# Side-chain changes in a minibinder against head decoration protein D

The binder covered a surface of bacteriophage lambda head decoration protein D, from Lysinibacillus, that was formed by strands, neighbouring loops and a helical stretch, with polar groups interspersed among hydrophobic ones. All structures and effects described here were computed by structure prediction, and no binding was measured.

Target sequence, possibly one domain of the protein: MPITNYPDYMQPAGKAGQLSSYQEYLADTYAVEAIVPFGAAVQLNAAGTAIKQIATGGAVIGIALAQNIHDWVEKKDDQNYPVGEPAAIVKRGRIFVVAGGDVINGQAVKVDPATQKFTIDGEVAINGAVFKANATANQLVEIEINLP

Starting 64-residue binder: SIIIILKIIVDYYQRRMNFIQILIQKNKGKKGGKKLIKKLKKEQKKLKKKQKKPWKIYQKLLKQ

Co-folded model of the target and the binder:
Amino acid sequence: MPITNYPDYMQPAGKAGQLSSYQEYLADTYAVEAIVPFGAAVQLNAAGTAIKQIATGGAVIGIALAQNIHDWVEKKDDQNYPVGEPAAIVKRGRIFVVAGGDVINGQAVKVDPATQKFTIDGEVAINGAVFKANATANQLVEIEINLP
Amino acid sequence: SIIIILKIIVDYYQRRMNFIQILIQKNKGKKGGKKLIKKLKKEQKKLKKKQKKPWKIYQKLLKQ
């Protein structure tokens, strides 16, 4: 049986917050003060002690890394870090996120706090981040980030 | 300090779980991948269990 759709076969269905490359990435561990979806852009709280989803006026410190560890929790929440758990936050590397509109490879990455999706025209810039593929609204798209 | 050591331990387990997550992703849809993914998820669960106590102690000490 011939393979007629190489991109679908070679790139299995993923989800927001999955790394697109494992060779070089950096993630730090943070406490969450509110539920953080996988693939969300996050900021520190005012005390610098925990993270929350990005809001208007905030500074993005990284992207929430997707995990399968929720398969053993009673609720089977495969989408979120719950409050009080350690969250892995990717600061450097390549990661899939949800596009909030048309984006083109090489364009600077922003996030829209109202939708929590990644765009070229959102209110909050992710310093130094670039889209690594073309995409349209609600598609997964690879970004490259290099935050401190 | 004990706070720094606990964070190192938490980060160690987290990095191991992150690597296993990458391996799980790479094996989705491959022949024989379901069996390997099951083993990888079991190992990831063991690491999460080992992380829980150092994490709870670390959080308690930060709040003092």

In the starting model, the binder's first helix ran from target T29 and A88, past L65, Q67 and N68, to Q18, L19, Y22 and Y25. Its second helix covered target I69 and W72 and reached A31 and the G84–P86 strand. Each mutant was made from, and compared with, the best design so far. All changes were in the binder.

## Q21→S/K45→M

In the first helix, Q21 lay against target Q67 and N68 and hydrogen-bonded to the N68 backbone, while K45 in the second rested on target W72. For the Q21→S/K45→M mutant, the interface was predicted to bind better, and both changes were carried forward. S21 kept the backbone bond and added one to target Q67, whereas M45 only grazed W72. A short hydroxyl side chain may have fitted this polar loop more closely, although neither change was tested alone.

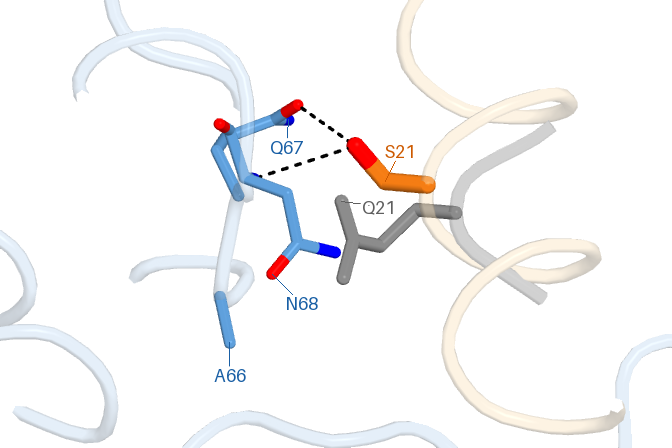
Q21→S beside target A66, Q67 and N68, with the old side chain in gray, the new one in orange and target residues in blue. Here and below, any dashes link polar atoms that lie close in one sampled model; some don't hold up in repeat predictions, and the text doesn't count them.

## I22→L/Q51→M/Q59→I

I22 sat against target L19, Y22 and Y25, while Q51 and Q59 brushed target P86 and A31, respectively. With I22→L/Q51→M/Q59→I, the modelled association seemed to deteriorate. M51 settled on P86 and I59 stayed marginal, but L22 retained only target Y22. Isoleucine's branching may have matched that hydrophobic patch better, though the three changes could not be separated.

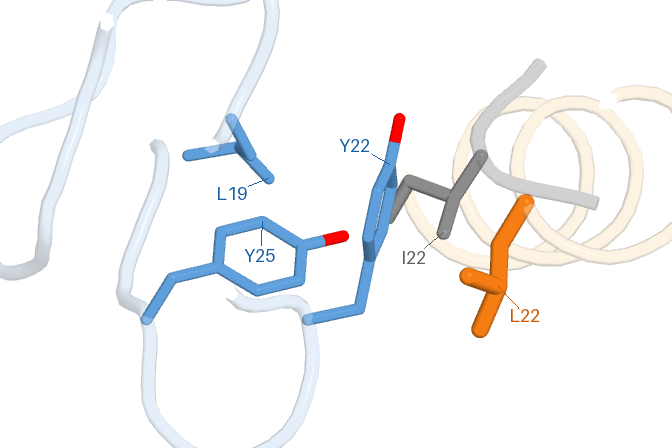
I22→L with target L19, Y22 and Y25.

## Q44→K

Q44, in the second helix, leaned on target I69. Predicted affinity after Q44→K stood below that of the best design so far. The lysine left I69 and hydrogen-bonded to target Q67. That bond apparently did not repay the lost packing and the cost of bringing a charge into the interface.

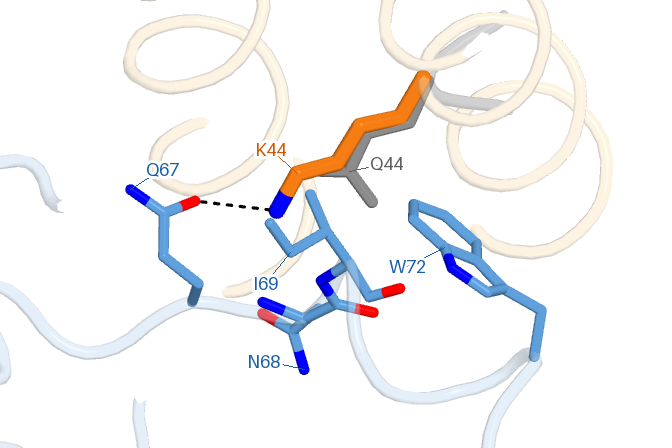
Q44→K with target Q67, N68, I69 and W72.

## Q25→N/Q44→I

Q25, in the first helix, touched and hydrogen-bonded to target Q18, and Q44 contacted target I69. Q25→N/Q44→I made predicted binding weaker. N25 still touched Q18 but bonded to target N68 instead, and I44 remained on I69. These contacts offered no clear explanation, beyond showing that hydrophobic contact with I69 did not guarantee a gain.

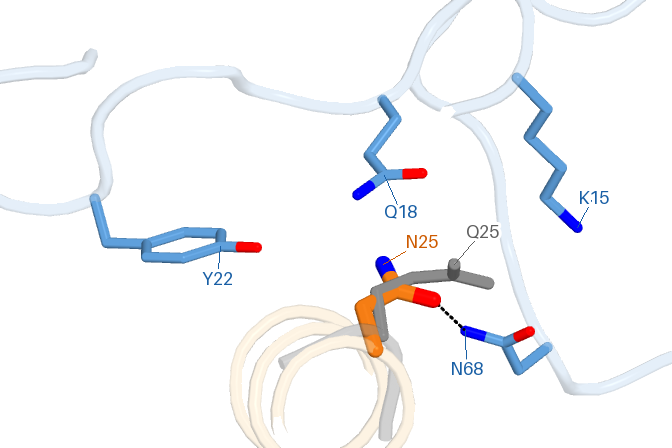
Q25→N with target K15, Q18, Y22 and N68.

## W55→F

W55, late in the second helix, covered target A31, E85 and P86 and hydrogen-bonded to the backbone of target G84. For the W55→F mutant, the interface was computed to bind about as before, so tryptophan stayed. F55 covered the same residues without the hydrogen bond, and binder V10, Q51 and Q59 gained packing. The ring surface therefore seemed more important than the indole NH.

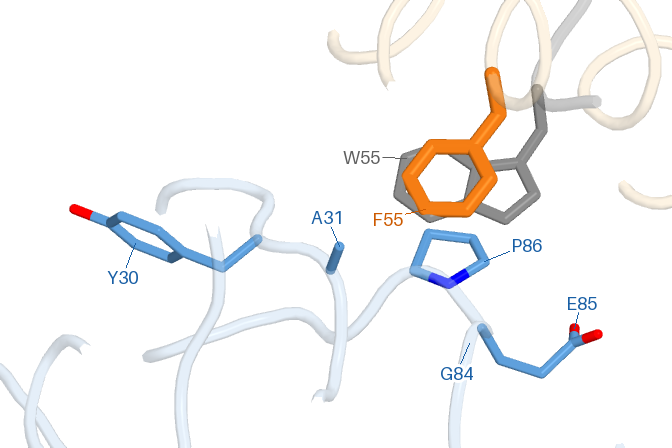
W55→F with target Y30, A31, G84, E85 and P86.

## K7→Y/Q51→Y

K7 in the first helix and Q51 in the second made only glancing contact with target T29 and P86, respectively. With K7→Y/Q51→Y, the predicted association seemed to hold, and neither change was retained. Y7 lay on T29 and bonded to its backbone, while Y51 rested on P86. Why the added contacts brought no benefit was unclear.

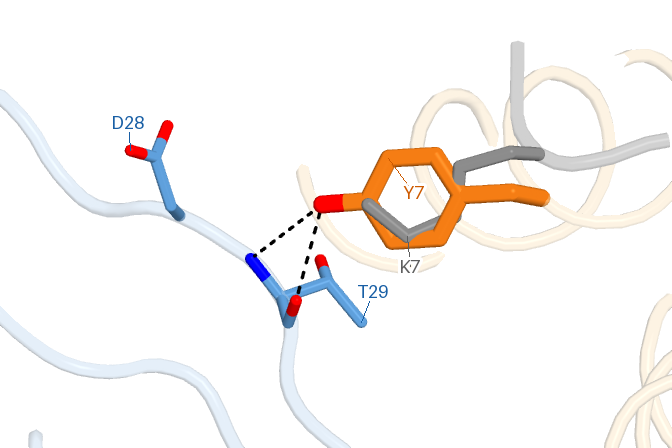
K7→Y with target D28 and T29.

## Q51→S

Q51 only just reached target P86. Computed affinity after Q51→S fell below that of the best design so far. Serine made no lasting target contact, and farther away binder I24 and S21 lost their hold on target N68. A side chain long enough to reach P86 may have helped to seat the binder.

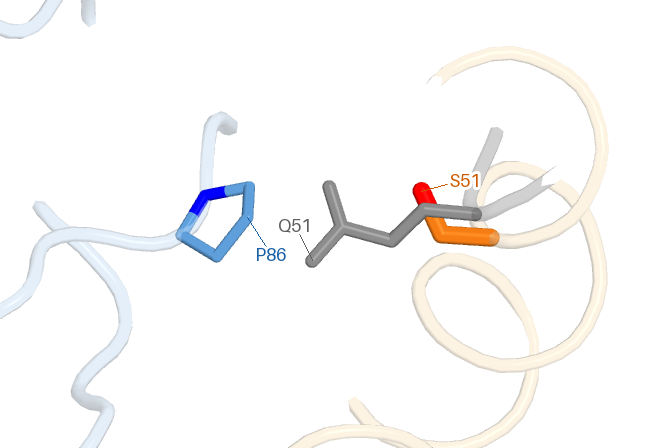
Q51→S with target P86.

## F19→M

F19, in the first helix, skimmed target Y25. F19→M made predicted binding essentially no different and was not adopted. M19 had no persistent contact with the target, suggesting that the ring had contributed little at this peripheral position.

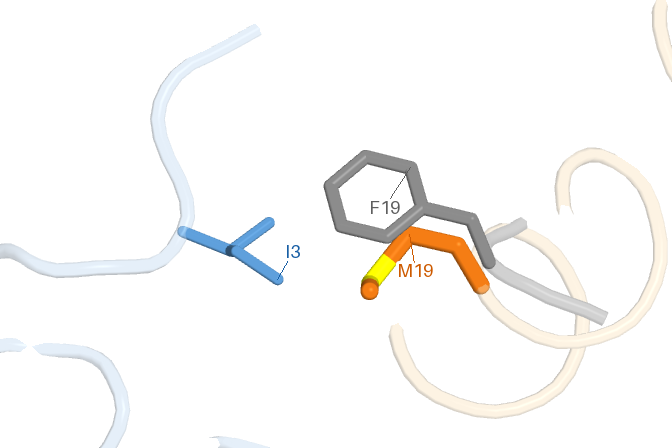
F19→M with target I3.

## D11→N/K28→H/W55→I

D11 hydrogen-bonded to target T29, the loop residue K28 lay near the like charge of target K15, and W55 covered target A31 and G84–P86. For the D11→N/K28→H/W55→I mutant, the interface was predicted to bind far worse. The binder could not be placed reliably, so no new contacts could be read. Since phenylalanine had been tolerated at 55, loss of the ring was a plausible cause, but the other changes could also have been responsible.

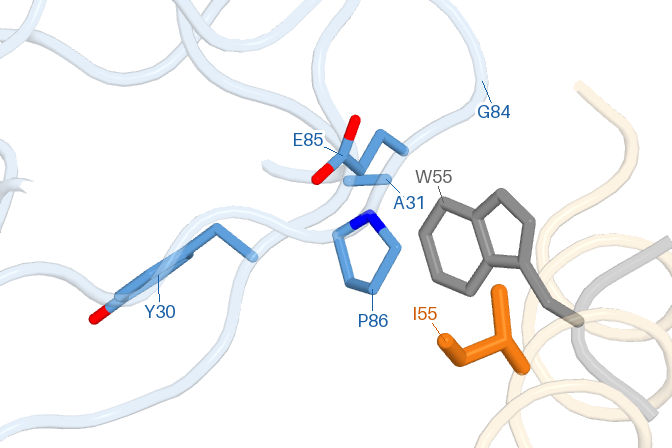
W55→I with target Y30, A31, G84, E85 and P86.

## Q25→F

The contacts of Q25 were confined to target Q18, with which it shared a hydrogen bond. With Q25→F, the modelled association seemed to improve, and this mutant became the best design so far. The ring spread across target K15, Q18, A66 and Q67. Long polar side chains carry nonpolar stems, and covering these probably outweighed the lost bond.

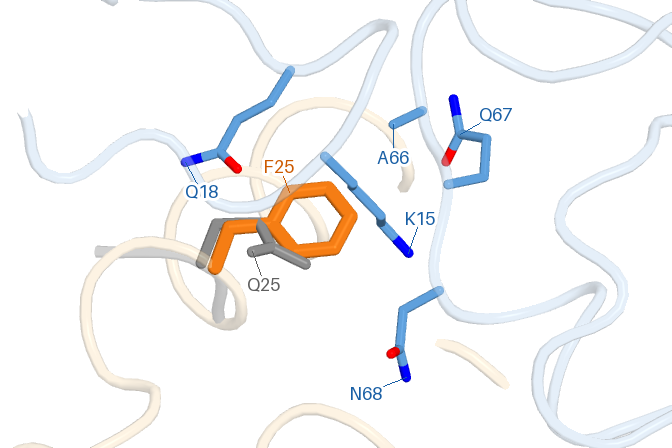
Q25→F with target K15, Q18, A66, Q67 and N68.

## F25→L/K26→R

F25 bridged the target loops bearing K15, Q18, A66 and Q67, and the adjacent K26 rested on target Y22. Expected affinity after F25→L/K26→R stood below that of the best design so far. L25 reached only Q18, R26 found no stable partner, and binder S21 lost its bond to the target N68 backbone. Reduced coverage at either changed position could have accounted for the decline.

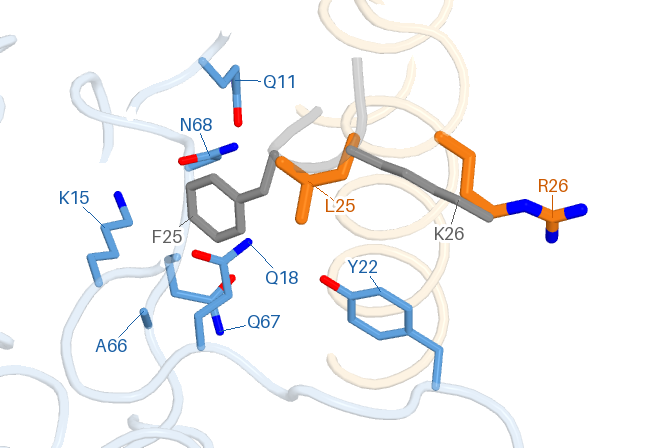
F25→L/K26→R with target Q11, K15, Q18, Y22, A66, Q67 and N68.

## Q14→L/I22→F/F25→Y

Along the first helix, Q14 touched target T29, I22 met target L19, Y22 and Y25, and F25 spanned the loops around target Q18 and Q67. Q14→L/I22→F/F25→Y made predicted binding much weaker. L14 added target A88, but F22 kept only target Y22. Y25 of the binder turned towards target P12 and A13 and bonded to their backbones, while binder S21 lost its earlier hydrogen bonds and formed a different one to target N68. The extra bulk and the hydroxyl may together have unsettled this part of the helix.

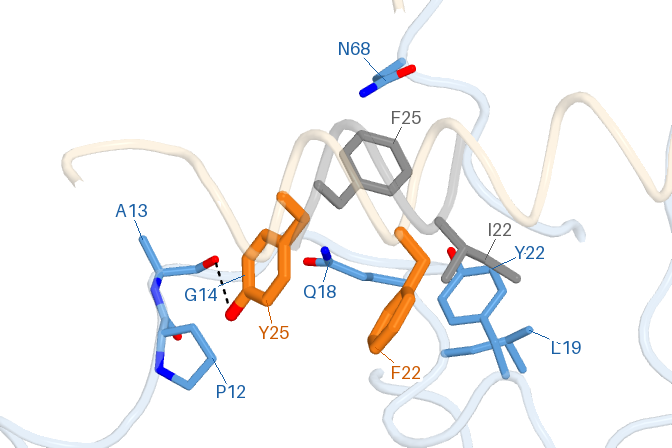
F25→Y/I22→F with target P12, A13, G14, Q18, L19, Y22 and N68.

## M45→F/Q59→P

M45 now lay against target I69 and W72, and Q59 grazed target A31 and G84. For the M45→F/Q59→P mutant, the interface was computed to bind far worse. F45 retained only W72, P59 had no consistent contact, and the binder shifted, taking its N18 away from target L65 and Q67. Either a rigid ring at 45 or a helix-disrupting proline at 59 could have displaced it.

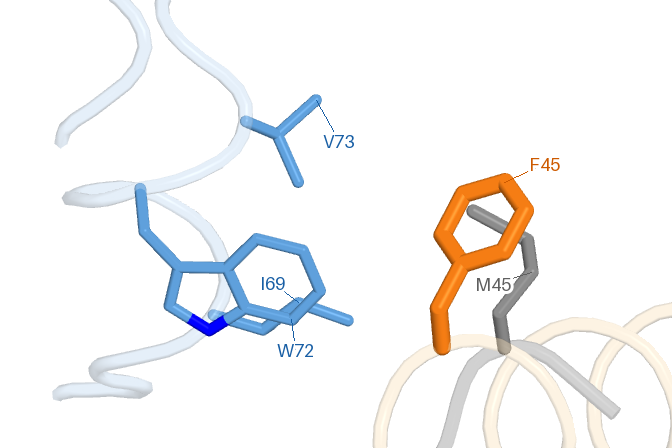
M45→F with target I69, W72 and V73.

## W55→F/Y58→W/Q59→V

Near the end of the second helix, W55 covered target A31 and G84–P86, Y58 had no regular target contact, and Q59 brushed A31 and G84. With W55→F/Y58→W/Q59→V, the predicted association seemed to improve, and all three changes were carried forward. F55 packed across the same patch, W58 lightly touched target T29 and A31, and V59 grazed A31. Elsewhere, binder K7 formed a salt bridge with target D28, and binder Q14 and Q51 settled on target A88 and P86. Because W55→F alone had been neutral in an earlier background, the gain probably involved its neighbours, perhaps through better seating of both helices.

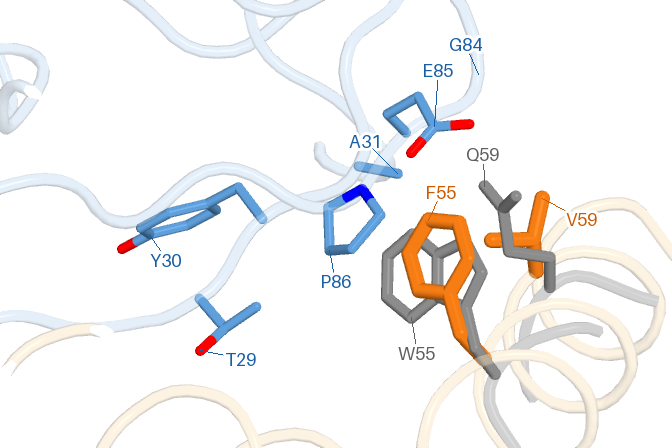
W55→F/Q59→V with target T29, Y30, A31, G84, E85 and P86.

## F25→D/K41→Q

F25 contacted target K15, Q18 and A66–N68, and K41 in the second helix leaned on target W72. Predicted affinity after F25→D/K41→Q stood about level with that of the best design so far, which was kept. D25 exchanged the ring's packing for a hydrogen bond to target N68, Q41 touched and bonded to target H70, and the binder's S21 backbone gained a bond to N68. These polar contacts may have compensated, implying that a ring at 25 was not indispensable.

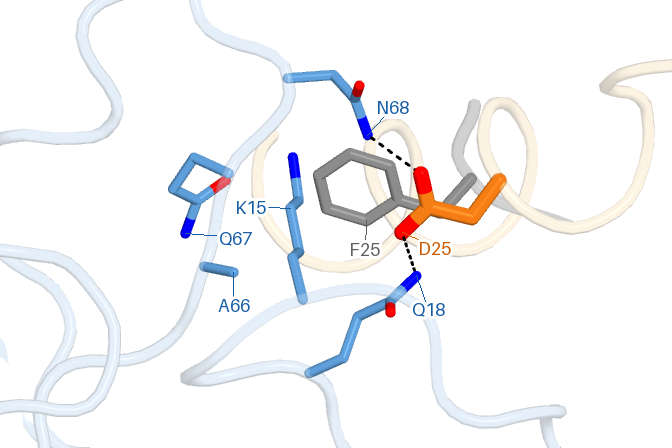
F25→D with target K15, Q18, A66, Q67 and N68.

## K26→M

K26 lay against the ring of target Y22. K26→M left modelled binding much the same and was not retained. Methionine made the same contact, suggesting that it depended on lysine's aliphatic stem more than its charge.

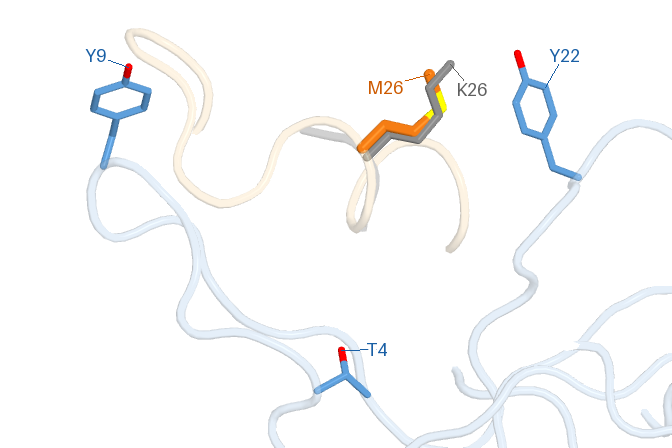
K26→M with target T4, Y9 and Y22.

## The final design and the target's preferences

The best design overall carried Q21→S/Q25→F/K45→M/W55→F/Y58→W/Q59→V. It was predicted to bind far better than the starting design, with a confidently modelled interface.

Final sequence: SIIIILKIIVDYYQRRMNFISILIFKNKGKKGGKKLIKKLKKEQMKLKKKQKKPFKIWVKLLKQ

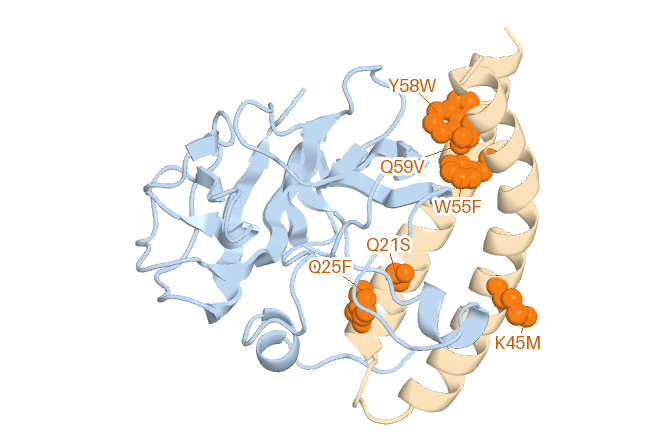
The final complex, with the target in pale blue, the binder in pale orange and the side chains that differ from the start as orange spheres.

Along the first helix, the predictions favored small, polar S21 against target Q67 and N68, and I22 against target L19, Y22 and Y25, although neither was isolated. Phenylalanine at 25, bridging the target's loops, gave the only gain traced to a single change, but aspartate matched it when paired with Q41. Lysine and methionine served equally at 26. Binder K7, D11 and N18 supplied polar contacts to target D28, T29 and Q67.

Along the second helix, they favored Q44 on target I69, flexible M45 on target W72, a side chain at 51 long enough to reach target P86, and an aromatic ring at 55 over target A31 and G84–P86, best as phenylalanine accompanied by W58 and V59. Binder K48, which was never varied, formed a salt bridge with target E85.

The predictions argued most directly against lysine at 44 and serine at 51. With less certainty, because these appeared only in combinations, they also disfavored leucine or phenylalanine at 22, asparagine, leucine or tyrosine at 25, arginine at 26, isoleucine at 44 or 55, phenylalanine at 45 and proline at 59.